# Editing a minibinder against a Nudix hydrolase

The target is a Nudix hydrolase domain-containing protein from Pseudomonadota, possibly just one domain of it: MSFADSYLGQLRALIGDRLVLMPGARIVIERADGCILLQKRTDFGLWGLPGGNAEEGEGLETVVIREVLEETGLIVSDVEPFGFGCDPHYETFQFPNGDRAQFFALMFYTRSFEGEPAVTDDESSAVGWFTPDGLPEMLPNMARSIDAYLRFKTTGKFQMI

The starting design is a 90-residue minibinder: SRFAELLRELRDLLRRQADGDGVDPEAIIDVIERLLREVRQRPGTDRDVRLEIFLEVYEKQLRRMMSGEGRKFTAAVKAQNAELFEEVFI

Predicted starting complex, target first:
Amino acid sequence: MSFADSYLGQLRALIGDRLVLMPGARIVIERADGCILLQKRTDFGLWGLPGGNAEEGEGLETVVIREVLEETGLIVSDVEPFGFGCDPHYETFQFPNGDRAQFFALMFYTRSFEGEPAVTDDESSAVGWFTPDGLPEMLPNMARSIDAYLRFKTTGKFQMI
Amino acid sequence: SRFAELLRELRDLLRRQADGDGVDPEAIIDVIERLLREVRQRPGTDRDVRLEIFLEVYEKQLRRMMSGEGRKFTAAVKAQNAELFEEVFI
């Protein structure tokens, strides 16, 4: 789906560069050896978790399943929420075209997936498995999400970040 | 059942596409759209939901490829799509 055809793209045509409050989701996909799936974003040149914005009619589990399939080619199952990323300091972005968005992201994890990850759309330039202690250059909100996942594994407590 | 027949038809088309047999993408889209009508009538189990998402994503990607937009399917992606569909939904 092109940006112009997406919900956000159509909204931008109406409101210009006004700050948009955007619901979405992201996911930690954890392999049996503890590595986490990351993708290098084309727009920022930094690494992040799979995920994206809600479209009309979608619940956030659907967003995660769809975005993972679109971005990596994987089919995930048994997705579970562990936290929510909503701190405006870390979740407000200005994109290269001047548009601004403030994200509200439910954070999921899973260890259940089928397929092998690959770059399957134009939104990422690379995909790979990384140990949590050997992360590549990360978007700050995505690094915070991984730290929250590690705290969730230790404490069992839902993570507001 | 008609649903099971459509699933097998899509499996076979995806296998042929992966094998390089020159499958018409419109034939795949036609089966996908028929499957979408069927799955939307079903109870909405986790498998049904994932199947619907797979069908919608794959149709969108095929239509973009046919119009010259987006990435083309590599041989590796085609092979994985066929294997994944069969493993997960068949």
């Amino acid at each position: 789906m092109s940006f112009a055809d997406s919900y956000l793209g159509q909204l931008r045509a109406l409101i210009g560069d006004r700050l948009v409050l955007m619901p979405g989701a992201r996911i930690v996909i954890e392999r049996a050896d503890g590595c986490i799936l990351l993708q290098k974003r084309t727009d920022f040149g930094l690494w992040g978790l799979p995920g994206g914005n809600a479209e009309e009619g979608e619940g956030l589990e659907t967003v995660v399943i769809r975005e993972v399939l679109e971005e990596t080619g994987l089919i995930v199952s048994d997705v579970e929420p562990f936290g929510f990323g909503c701190d405006p300091h870390y979740e407000t972005f200005q994109f290269p075209n001047g548009d601004r968005a403030q994200f509200f992201a439910l954070m999921f994890y899973t260890r259940s997936f089928e397929g092998e990850p690959a770059v399957t759309d134009d939104e990422s330039s690379a995909v790979g498995w990384f140990t949590p202690d050997g992360l590549p250059e990360m978007l700050p909100n995505m690094a915070r999400s991984i730290d929250a996942y590690l705290r969730f594994k230790t404490t069992g407590k839902f993570q507001m970040i | 059942s008609r649903f099971a027949e459509l699933l097998r038809e899509l499996r076979d088309l995806l296998r042929r596409q992966a094998d390089g047999d020159g499958v018409d993408p419109e034939a795949i889209i036609d089966v996908i759209e028929r499957l979408l009508r069927e799955v939307r009538q079903r109870p909405g189990t986790d498998r049904d939901v994932r199947l619907e998402i797979f069908l919608e994503v794959y149709e969108k990607q095929l239509r973009r490829m046919m119009s010259g937009e987006g990435r083309k399917f590599t041989a590796a992606v085609k092979a994985q799509n066929a294997e994944l569909f069969e493993e997960v939904f068949i």

The site on the target spans a helical stretch from Thr62 to Glu70, a loop bearing Ile75 and Ser77, loop residues from Glu114 to Asp122, and the N-terminal Met1. The binder lays helix 3 against the target helix and helix 4 against the loops, while its own connecting loop reaches toward target Asp121.

All structures and binding outcomes here are computed predictions, with no measured affinities behind them. Each mutant is built from and compared with the current lead, initially the starting design.

## V49I

Binder Val49, in helix 3, has no steady contact with the target. Does a slightly larger isoleucine matter here?

Predicted affinity is about the same, and the starting design stays. Ile49 makes no lasting contact either, which probably explains why the extra carbon counts for little.

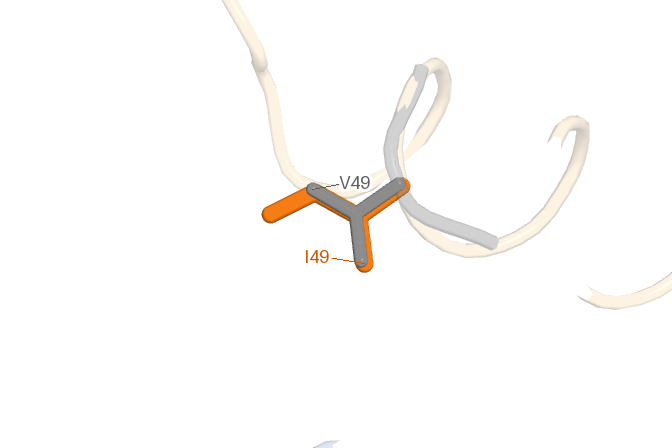
V49I, with the old side chain gray and the new one orange; target residues, blue in close-ups, are too distant to appear here. Only one of the repeated predictions is pictured each time, with dashes for its possible hydrogen bonds; the text goes by what most predictions agree on, which may be fewer bonds.

## I53R + L84M

Binder Ile53 rests against target Thr62, Ile65 and Arg66, while binder Leu84 meets target Ile75 and Glu114. Can arginine and methionine take their places?

The pair is predicted to weaken binding greatly. The mutant cannot be placed reliably on the target, so its contacts are unknown. A positive charge beside target Ile65 and Arg66 is a plausible cause, but the methionine may contribute too.

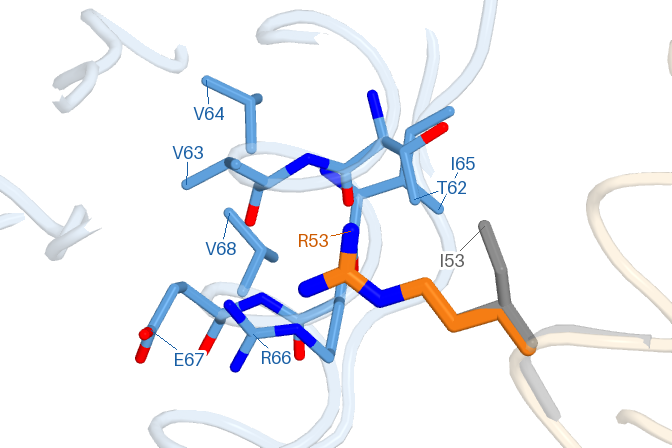
I53R, overlaid on the earlier design's pose, with target Thr62, Ile65, Arg66 and their neighbors.

## D46P

Binder Asp46 lies early in helix 3, without a regular partner on the target. What does proline do there?

Predicted affinity is lower. Pro46 gains no contact, binder Arg50 loses its packing with target Ile65 and its hydrogen bond to the Val76 backbone, and binder Arg71 leaves target Val119. Proline restricts the backbone and may shift how the helix sits.

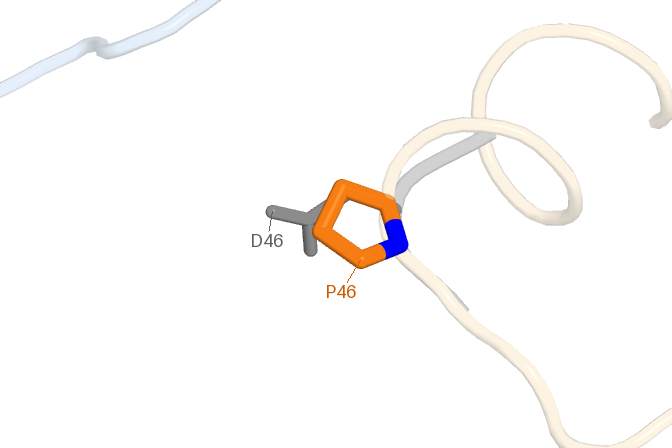
D46P, with no target residue near enough to draw.

## Q80R + V88A

In helix 4, binder Gln80 lies against target Gly115 and Glu116 and hydrogen-bonds to the Glu116 backbone. Binder Val88 contacts target Ile75 and Glu114. What happens with a longer arginine and a shorter alanine?

Binding is predicted to weaken sharply. Arg80 only grazes target Glu116, Ala118 and Thr120, and Ala88 hardly reaches valine's old partners. Binder Arg50 and Arg71 also lose contacts. Both edits appear to loosen the fit, so neither can be singled out.

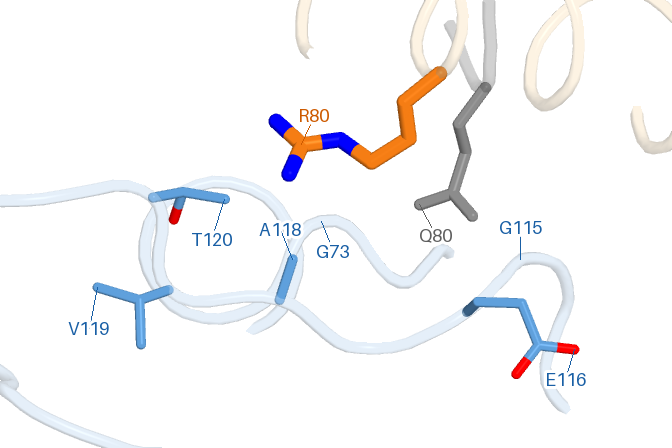
Q80R, shown with target residues including Gly115, Glu116, Ala118 and Thr120.

## L35A + V88L

Binder Leu35, in helix 2, has no consistent target contact, whereas Val88 sits against target Ile75 and Glu114. What comes of shrinking the first and enlarging the second?

Predicted affinity is higher, and this mutant becomes the current lead, carrying both edits forward. Leu88 keeps valine's partners and Ala35 stays off the interface. Binder Leu84 picks up target Gly115, while binder Gln80 loses its packing with target Glu116 but keeps the hydrogen bond. Leucine may cover the nonpolar target Ile75 more fully, though its effect is not separated from that of L35A.

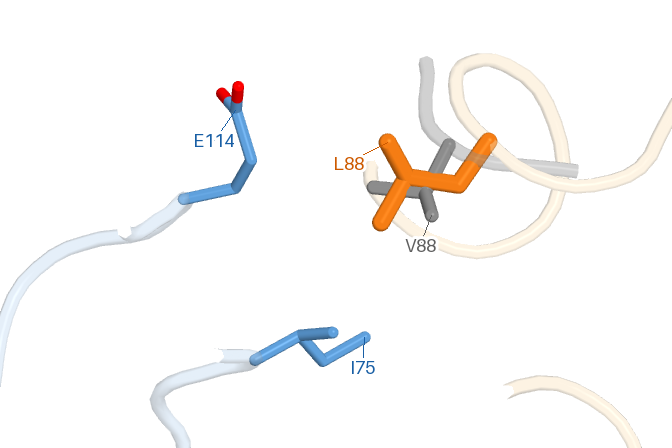
V88L beside target Ile75 and Glu114.

## Q80R + E87R

Binder Gln80 now contacts target Gly115 and bonds to the Glu116 backbone. Farther along helix 4, Glu87 sits near the like charge of target Glu114. How do two arginines fare on this acidic stretch?

This mutant has far lower predicted affinity. Arg87 forms a salt bridge with target Glu114, but Arg80 loses the backbone hydrogen bond and merely brushes the target loops. The loss at binder position 80 probably outweighs the new charge pair, although the edits came together.

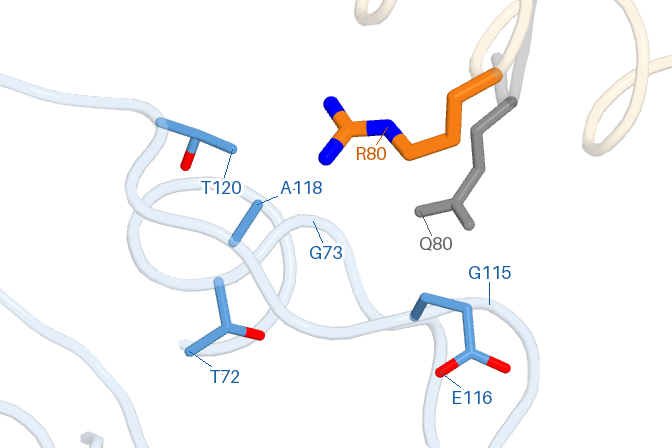
Q80R among target Thr72, Gly73, Gly115, Glu116, Ala118 and Thr120.

## R64K + S67A

In helix 3, binder Arg64 lightly touches target Met1, and binder Ser67 has no steady partner. Do lysine and alanine change anything?

Predicted binding is essentially unchanged, and neither edit is kept. Lys64 brushes target Met1 just as arginine does, and Ala67 adds no contact. Both edits preserve charge and roughly preserve size, which may be why they are tolerated.

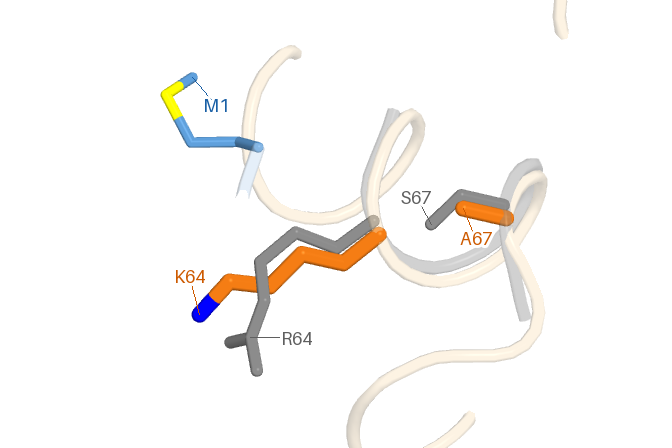
R64K + S67A, with target Met1.

## I53W + R63F

Binder Ile53 nestles against target Thr62, Ile65 and Arg66, while binder Arg63, also in helix 3, makes no sustained contact. What is the effect of two aromatic rings?

They are predicted to weaken binding severely, and no dependable bound arrangement emerges. Tryptophan may be too bulky to fit against the target helix. That would agree with the earlier arginine mutant at binder position 53, but both mutants include a second edit.

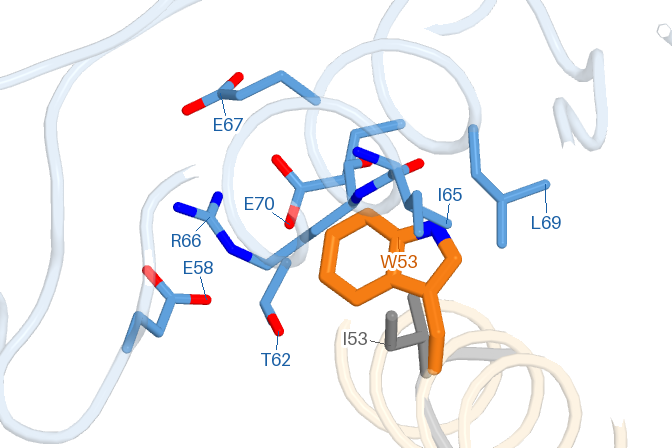
I53W, overlaid on the earlier design's pose, with target residues including Thr62, Ile65, Arg66 and Leu69.

## R64L

Binder Arg64 makes only glancing contact with target Met1. How does a nonpolar leucine suit that nonpolar neighbor?

Predicted affinity is much lower. Leu64 grazes the same methionine, so the contacts do not explain the drop. Since lysine is tolerated, a positive or at least polar side chain may matter here.

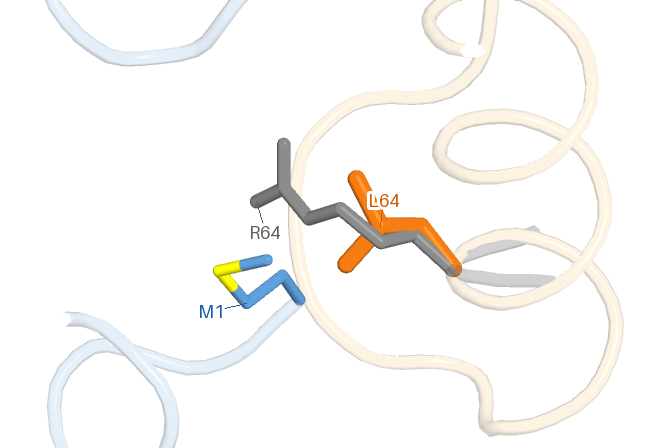
R64L next to target Met1.

## Q80L

Binder Gln80 leans on target Gly115 and hydrogen-bonds to the Glu116 backbone. Can leucine, similar in size, stand in for it?

On its own, this edit is predicted to weaken binding greatly. Leu80 keeps only a faint contact with target Glu116, and its side chain cannot form hydrogen bonds. Arginine loses the same bond, suggesting that the position needs glutamine's combination of reach and polar amide.

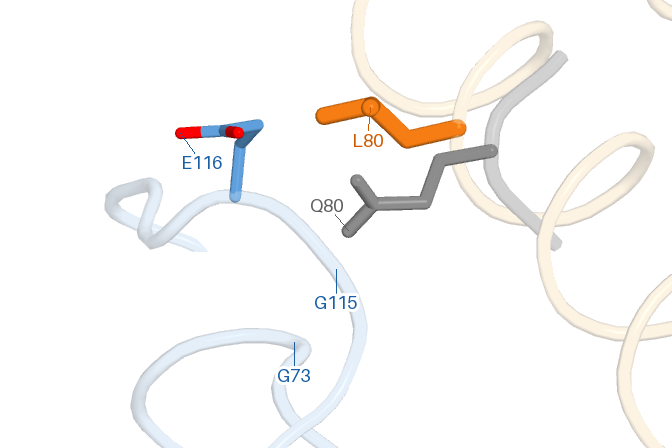
Q80L with target Gly73, Gly115 and Glu116.

## L88K

Binder Leu88 touches both the nonpolar Ile75 and the acidic Glu114 of the target. What if it becomes a positively charged lysine?

The result is lower predicted affinity. Lys88 lies against target Glu114 and forms a salt bridge with it, but lets go of Ile75. Covering that hydrophobic side chain seems to be worth more than a charge pair from this position.

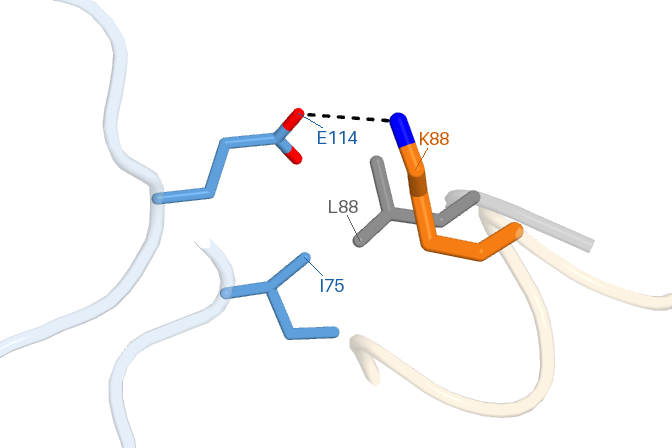
L88K with target Ile75 and Glu114.

## E87K

Binder Glu87 still holds its negative charge close to target Glu114. What does a lysine do at this position?

It is predicted to strengthen binding, and E87K joins L35A + V88L in the current lead. Lys87 forms a salt bridge with target Glu114, probably turning repulsion into attraction without sacrificing any packing. Arginine makes the same bridge in Q80R + E87R, which further points to Q80R as that mutant's likely problem.

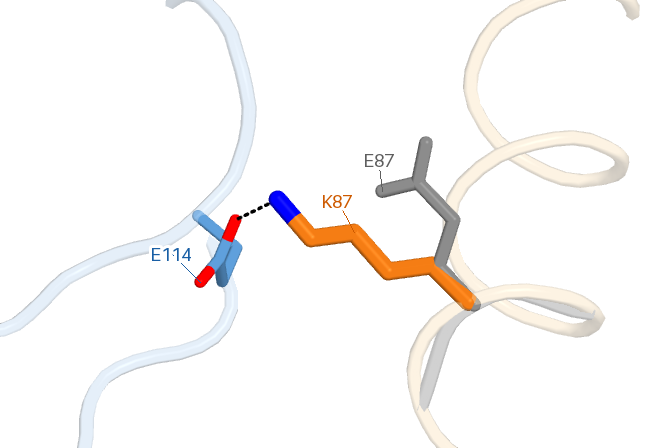
E87K alongside target Glu114.

## F89V

Binder Phe89, near the end of helix 4, rests on target Ile75. How does valine, smaller but still hydrophobic, compare?

Predicted affinity is far lower. Val89 has no steady target contact, and the losses spread: binder Phe54, Leu84 and Leu88 lose their packing with target Ile75, Gly115 and Glu114, respectively. The large ring may help seat this whole cluster.

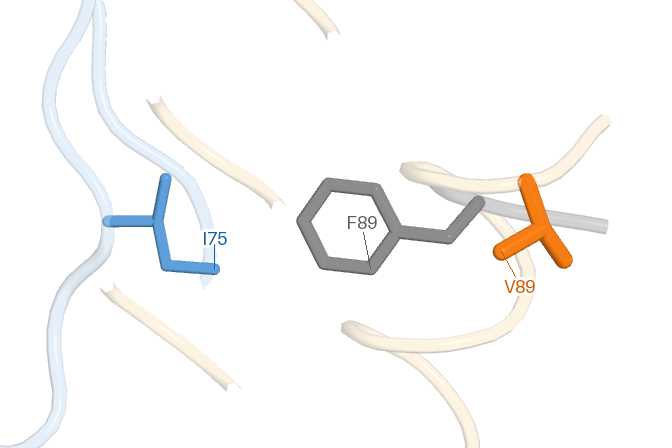
F89V with target Ile75.

## R50W + F54V

In helix 3 of the current lead, Arg50 contacts target Ser77, and Phe54 lies across target Leu69 and Ile75. What follows from adding a ring at one position and removing it at the other?

A large weakening of binding is predicted, with no trustworthy placement on the target. Valine may leave a gap over the hydrophobic patch, tryptophan may crowd its edge, or both.

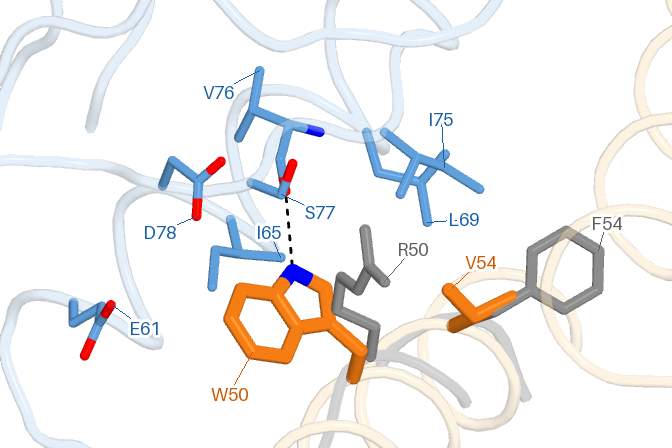
R50W + F54V, with target residues including Ile65, Leu69, Ile75 and Ser77.

## F73H

Binder Phe73 sits in the loop between helices 3 and 4, with no persistent target contact. Does a more polar ring make a difference?

Predicted affinity holds about level, so the current lead stays. His73 just brushes target Thr120, apparently too lightly to matter.

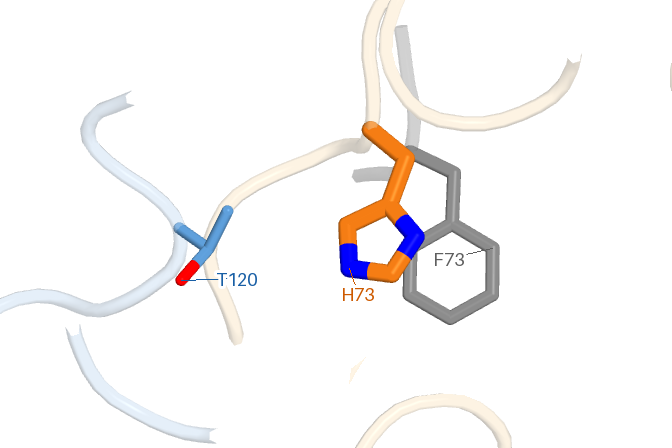
F73H near target Thr120.

## R50L + R71H

Binder Arg50 touches target Ser77. In the binder's loop, Arg71 lies against target Thr120, hydrogen-bonds to the Asp121 backbone and forms a salt bridge with Asp122. Can leucine and histidine replace these arginines?

Together they are predicted to weaken binding. Leu50 finds target Ile65 and Ile75, but His71 scarcely reaches Asp122. Binder Lys72 gains contact with target Val119, Thr120 and Asp121, while binder Phe89 loses target Ile75. The shorter, mostly neutral histidine probably cannot reproduce arginine's polar bonds, though either edit could be responsible for the drop.

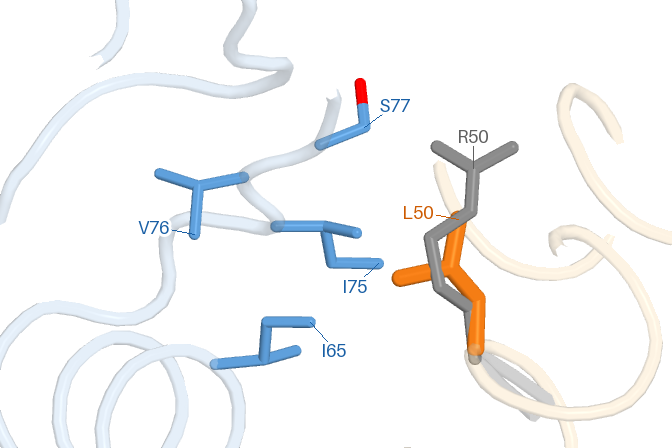
R50L with target Ile65, Ile75, Val76 and Ser77.

## E26Q + F73H

Neither binder Glu26, in helix 2, nor binder Phe73 steadily contacts the target. What does removing a negative charge add to the histidine edit?

There is no appreciable change in predicted affinity, and the edits are not carried forward. Gln26 remains off the interface, while His73 skims target Thr120 and binder Val77 gains contact with that same threonine. These peripheral contacts seem to contribute little.

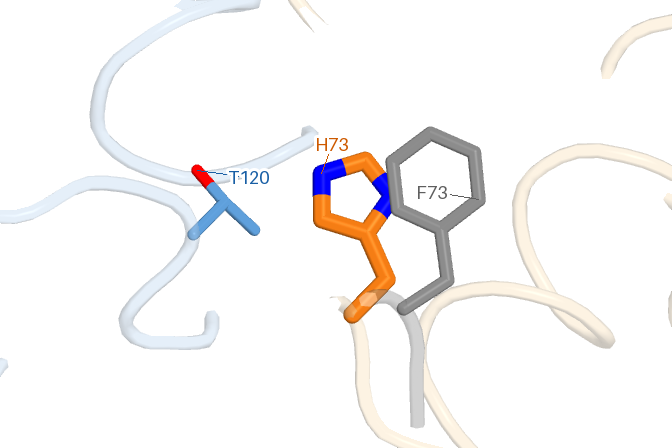
F73H in the E26Q + F73H mutant, with target Thr120.

## L35A + V88L + E87K and what the target wants

The best design overall carries L35A + V88L + E87K, with a confidently modelled interface and higher predicted affinity than the start. Its sequence is: SRFAELLRELRDLLRRQADGDGVDPEAIIDVIERALREVRQRPGTDRDVRLEIFLEVYEKQLRRMMSGEGRKFTAAVKAQNAELFEKLFI

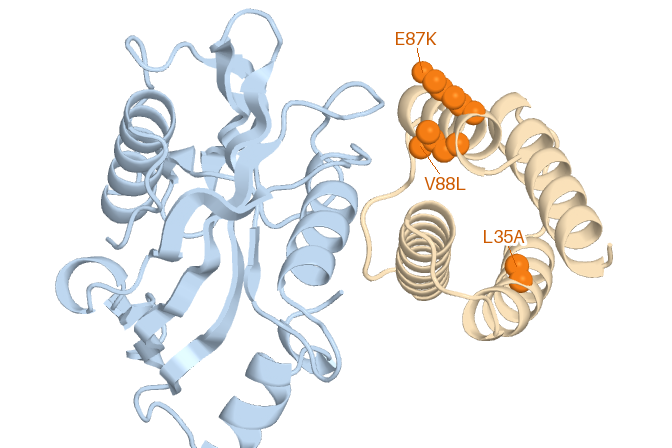
The whole final complex, with the target pale blue, the binder pale orange and the side chains changed by L35A + V88L + E87K as orange spheres.

The predictions favor generous hydrophobic cover around target Ile75, supplied by binder Phe54, Leu84, Leu88 and Phe89. Single edits argue against shrinking Phe89 or putting lysine in place of Leu88. Along the target helix, binder Ile53 and Val57 provide compact nonpolar packing. Bulky or charged replacements at 53 look risky, although they appear only in paired edits.

Around that core, the favored polar contacts are specific: glutamine at binder position 80 for the target Glu116 backbone, and lysine at 87 opposite target Glu114. Binder Arg71 engages target Asp121 and Asp122, and binder Arg50 meets target Ser77, though neither is tested alone. Binder position 64 accepts arginine or lysine but not leucine, and proline at 46 is best avoided despite lying off the interface. Above all, the predictions favor adding a salt bridge where it costs neither hydrophobic packing nor a backbone hydrogen bond.